Scientist: The surface this binder covers is a patch of helices and loops, with hydrophobic side chains among charged ones, on D-alanine--poly(phosphoribitol) ligase subunit 2 from Actinomycetes.

The target is: MTDQHERTIEEITRFLTDALRRPIGPDDDYFALGLVDSLFALELVTYVEERFSLTVEVEDLDLDSFRTAHRLTAFVLGKTGSDEPTRIHADDH

The starting 67-residue minibinder is: SEEIKKIYEAILSKLESIERSLKEIVREELGEGEEREKLIDAIINITFYLILRTKLFYREILRELAQ

Colleague: The binder's second helix supplies most contacts, helped by its first. Every structure and change in binding here is computed, not measured. Each round is compared with the incumbent, the best design so far.

Scientist: Do the binder swaps E16W and E19S compromise recognition of the target?

Colleague: Yes, predicted recognition suffers badly. In the first helix, E16 rests against target L39 and E19 hydrogen-bonds to target S38. The variant has no reliable pose, so it is only a guess that serine is too short or tryptophan too bulky.

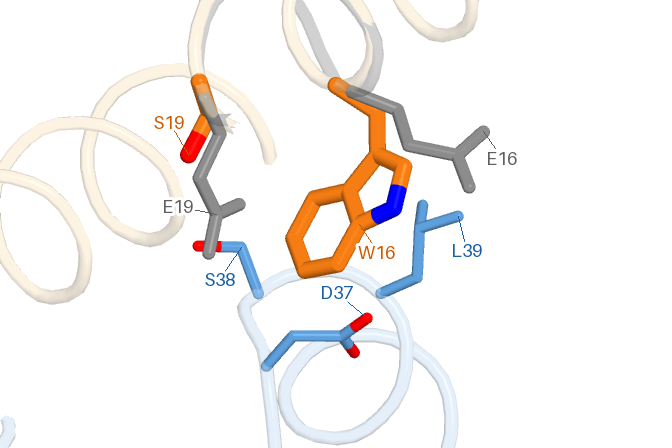
E16W and E19S are overlaid on the earlier pose near target D37, S38 and L39, with old side chains gray, new ones orange and target residues blue. The close-ups each come from a single predicted structure, whose polar contacts are dashed; the description keeps to bonds found in a majority of the models.

Scientist: If I51P and K55R were the only differences from the incumbent, would binding remain the same?

Colleague: No, it is predicted to fall sharply, with no dependable pose. Both original second-helix residues touch target L42, and K55 forms a salt bridge with target E49. Arginine keeps the charge, but proline may disrupt the helix.

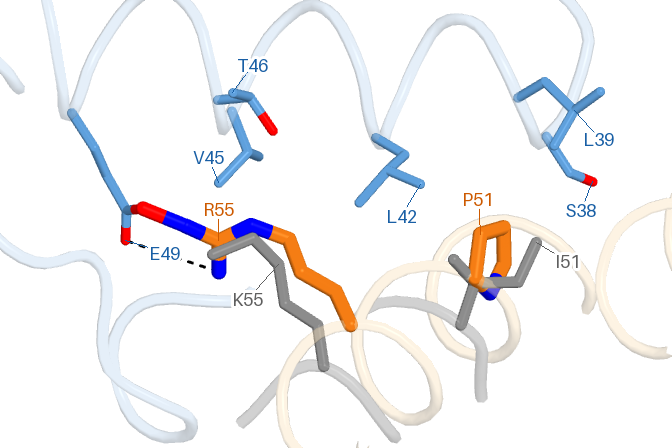
I51P and K55R are shown with target S38, L42 and E49.

Scientist: Is weaker binding predicted with I44H, Y49A and R53L?

Colleague: No, far better binding is predicted, and this becomes the incumbent. H44 keeps isoleucine's contact with target F31 and adds a backbone hydrogen bond with target S38. A49 only grazes target L61, where tyrosine packed, and L53 gives up arginine's contact with target V58. Meanwhile binder F48, I51 and L52 gain contacts. Trimming large side chains may let the helix settle, though no swap can be credited alone.

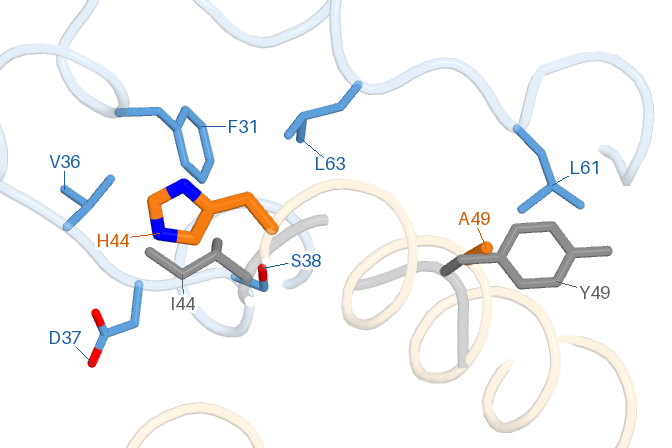
I44H and Y49A are shown with target F31, S38 and L61.

Scientist: I'm deciding whether to order the D41W, F48M, L52W variant. Does it bind better or worse?

Colleague: Far worse, by prediction. W41 trades a salt bridge with target R67 for packing. M48 lacks phenylalanine's contacts with target V45, D62 and F66. W52 touches more than leucine does, adding target V45, E57 and V58, so broader contact need not mean a better fit.

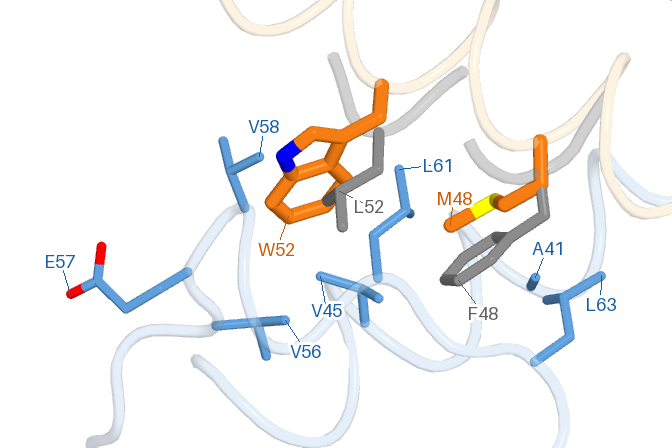
F48M and L52W are shown with target A41, V45, V56 and L61.

Scientist: Do E19T, A49I and K55Y compromise recognition?

Colleague: Yes, severely in the model. T19 loses glutamate's hydrogen bonds to target S38, and I49 finds no lasting contact. Y55 lies along the target helix but replaces the salt bridge to target E49 with a hydrogen bond. Those polar losses may outweigh the added packing.

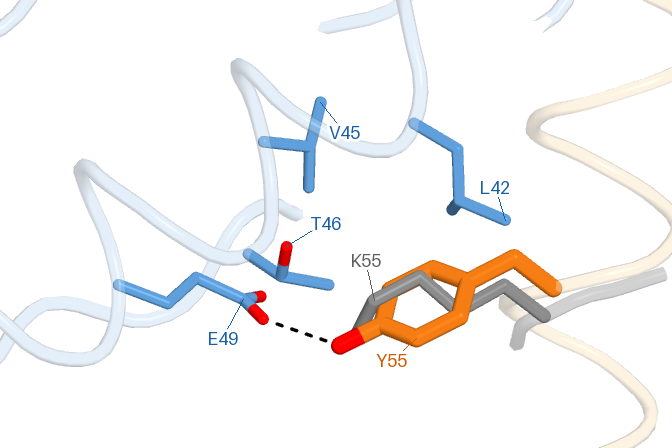
K55Y is shown with target L42, V45, T46 and E49.

Scientist: With only H44P and N45R changed, would binding stay the same?

Colleague: No, a large decrease is expected. P44 keeps the backbone hydrogen bond with target S38 but loses target F31, and proline may distort the helix. R45 retains asparagine's contact with target L63 and pairs with target D64, although it approaches the similarly charged target R67.

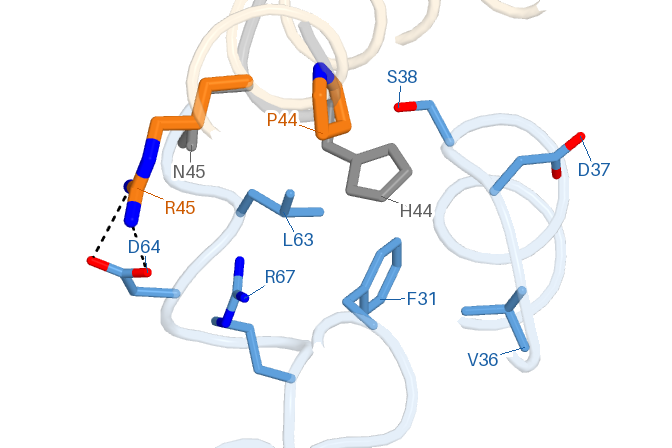
H44P and N45R are shown with target F31, S38, D64 and R67.

Scientist: Would the L52I, K55S variant be expected to bind less well?

Colleague: Yes, much weaker binding is predicted. L52 sits against target V56 and L61, while K55 lies over target L42 and V45 and pairs with E49. Serine has neither that reach nor that charge, but without a trustworthy pose the explanation is tentative.

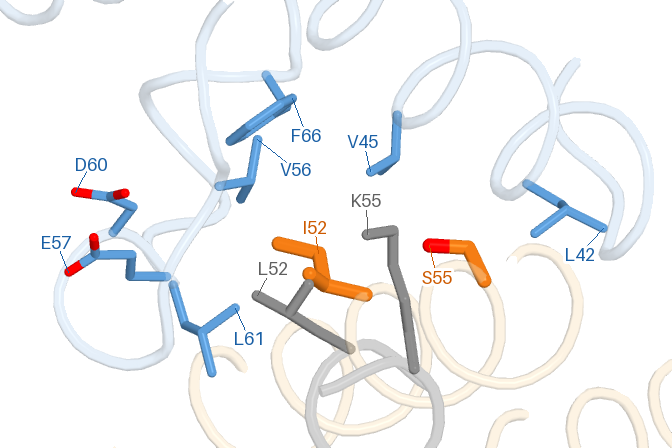
L52I and K55S are shown with target L42, V45, V56 and L61.

Scientist: Suppose I order D41E with L52A. Is binding better or worse?

Colleague: Worse; predicted binding drops steeply. E41 still pairs with target R67 but comes near the negative target D64. A52 keeps target L61 and loses V56. Repulsion and poorer hydrophobic filling could both contribute.

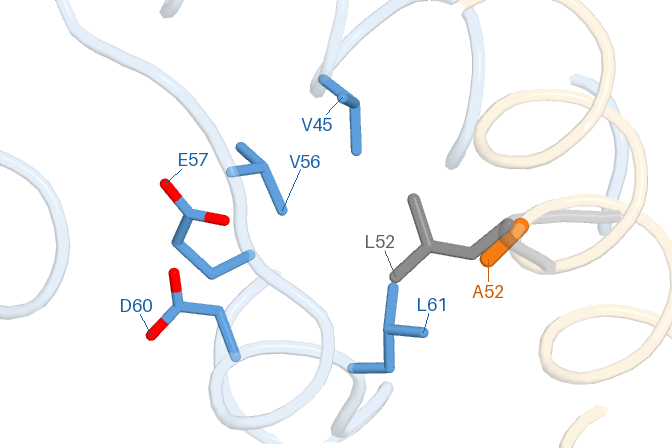
L52A is shown with target V45, V56 and L61.

Scientist: Does D41E with H44D compromise recognition?

Colleague: Yes, computed recognition is far poorer. The salt bridge to target R67 disappears, D44 merely brushes target F31, and binder N45 loses target L63. A small, charged aspartate probably replaces histidine's ring poorly beside an aromatic residue.

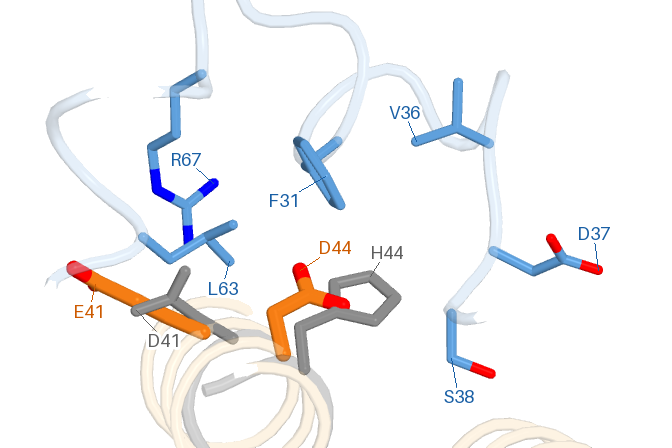
H44D and D41E are shown with target F31, L63 and R67.

Scientist: If A49V and L52M were the only differences, would binding remain the same?

Colleague: Yes, it is predicted to stay about the same, so the incumbent stands. Valine, like alanine, hardly reaches target L61. M52 keeps target L61 and exchanges V56 for V45, suggesting that a flexible hydrophobic chain can substitute for leucine.

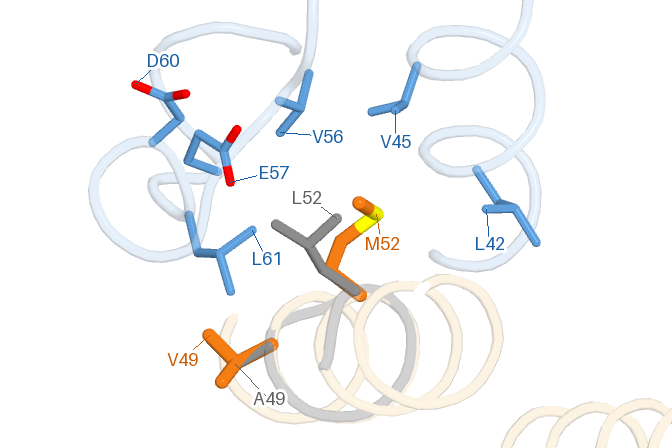
L52M and A49V are shown with target V45, V56 and L61.

Scientist: Would weaker binding be expected from L12I and D41E?

Colleague: Yes, weaker binding is predicted. E41 preserves the bridge to target R67. In the first helix, I12 loses leucine's contact with target L42 and only skims L39, while binder I51 also loses target L39. The cost may lie in that looser packing.

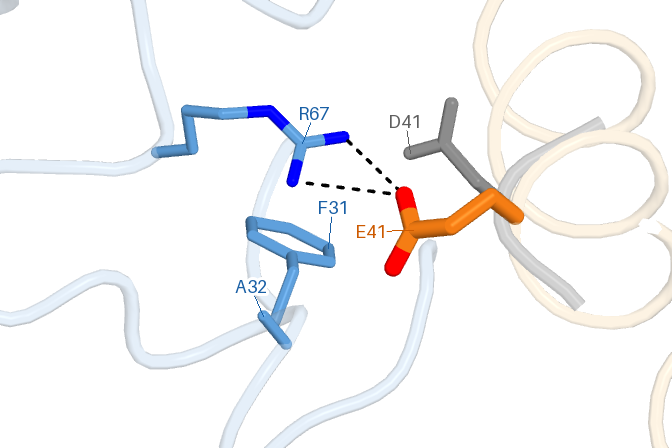
D41E is shown with target F31, A32 and R67.

Scientist: I'm considering ordering N45R with A49V. Does it bind better or worse?

Colleague: Better; predicted binding improves, and both swaps carry forward. R45 keeps target L63 and adds a salt bridge to target D64, despite the nearby R67. V49 still scarcely meets target L61. Neighbouring packing shifts, and binder K55 loses its salt bridge. The new charge pair plausibly helps, which points to proline as the trouble in the earlier N45R round.

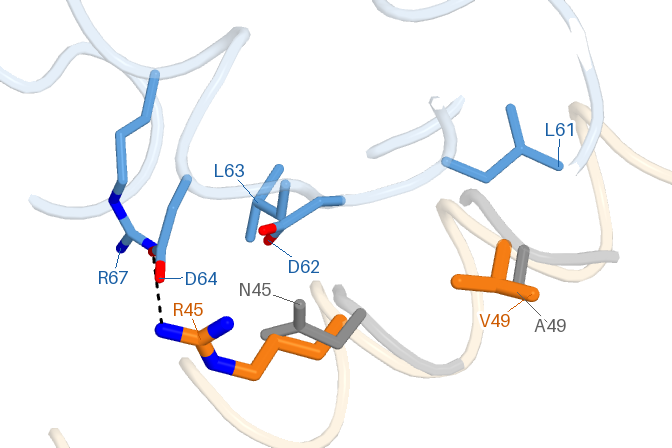
N45R and A49V are shown with target L61, L63, D64 and R67.

Scientist: Do R45K and F48S compromise recognition?

Colleague: Yes, predicted recognition falls greatly, and no convincing pose emerges. Lysine preserves the charge that pairs with target D64. Serine, however, removes a ring nestled among target A41, L61, D62, L63 and F66, which seems the likelier cause.

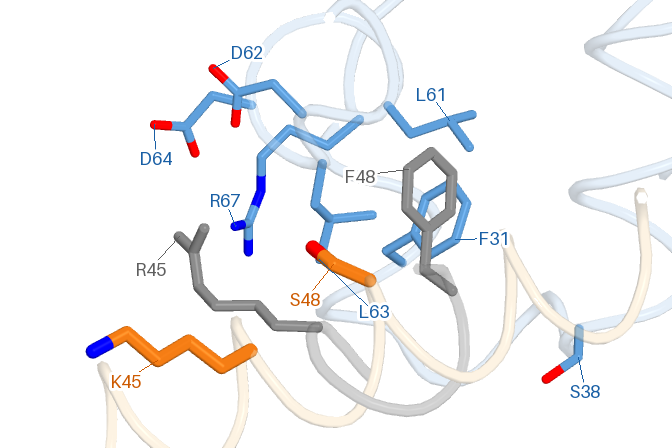
F48S and R45K are shown with target L61, L63 and D64.

Scientist: Would binding remain the same with just L12R and L52I?

Colleague: No, it is expected to decrease. R12 makes only glancing contact with target L42, where leucine packed. I52 keeps target V45 and L61 and trades A41 for L42. A charge beside hydrophobic residues may fit poorly, though isoleucine's branching could also matter.

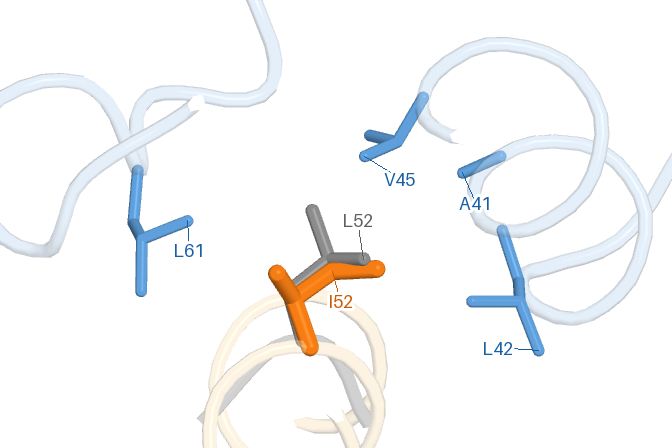
L52I is shown with target A41, L42, V45 and L61.

Scientist: Is the V49A, I51M variant predicted to bind less well?

Colleague: No, better binding is expected, and it becomes the incumbent. A49 now rests on target L61, while M51 touches the same target S38, L39 and L42 as isoleucine. Binder K55 regains its bridge to target E49, and other contacts come and go. Methionine's flexibility may ease the fit, but the contacts don't settle why.

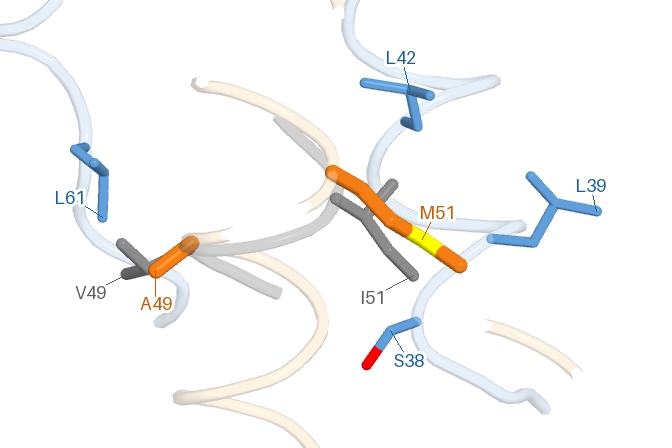
I51M and V49A are shown with target S38, L39, L42 and L61.

Scientist: If I order K23Y, H44R and F48M together, is binding better or worse?

Colleague: Far worse, the model predicts. Y23 loses the first helix's salt bridge to target D37. R44 keeps target F31 but brings positive charge near target R67. M48 touches target F31, S38 and A41, abandoning V45, L63 and F66. Any of these could contribute.

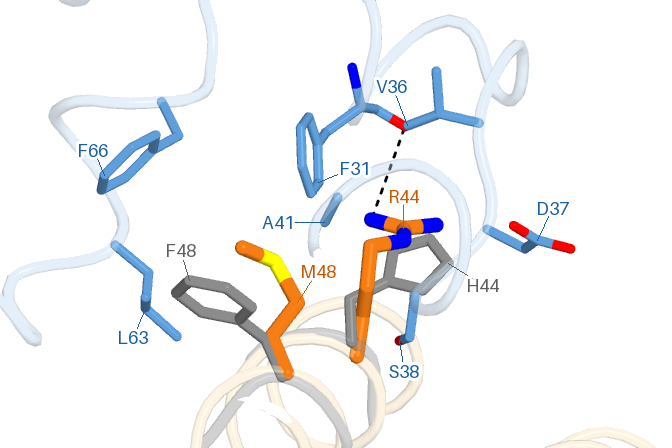
F48M and H44R are shown with target F31, A41, L63 and F66.

Scientist: Which design comes out best overall?

Colleague: The one carrying I44H, N45R, Y49A, I51M and R53L. It is predicted to bind far better than the start, with a confidently modelled interface.

Its sequence is: SEEIKKIYEAILSKLESIERSLKEIVREELGEGEEREKLIDAIHRITFALMLLTKLFYREILRELAQ

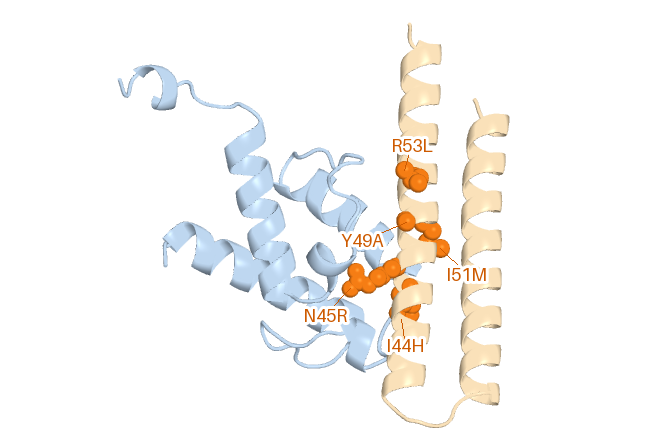
The final complex shows the target in pale blue and the binder in pale orange, with side chains changed from the start as orange spheres.

Scientist: So what does this target want from a binder?

Colleague: The predictions favor a hydrophobic centre: the binder's F48 ring against target A41, V45, L63 and F66, methionine at 51, leucine or perhaps methionine at 52, and L12 against target L42. Beside these, they favor histidine at binder position 44, next to target F31, and a small residue at 49.

Around that centre they favor complementary charges, with binder K23 meeting target D37, D41 meeting target R67, R45 meeting target D64, and K55 and R59 meeting target E49. Binder E19 supplies hydrogen bonds to target S38.

Because the swaps come in groups, individual preferences remain inferences. Still, the predictions argue against proline in the second helix, replacing F48 or L12, very small or very bulky residues at 52, and removing the charge at 55.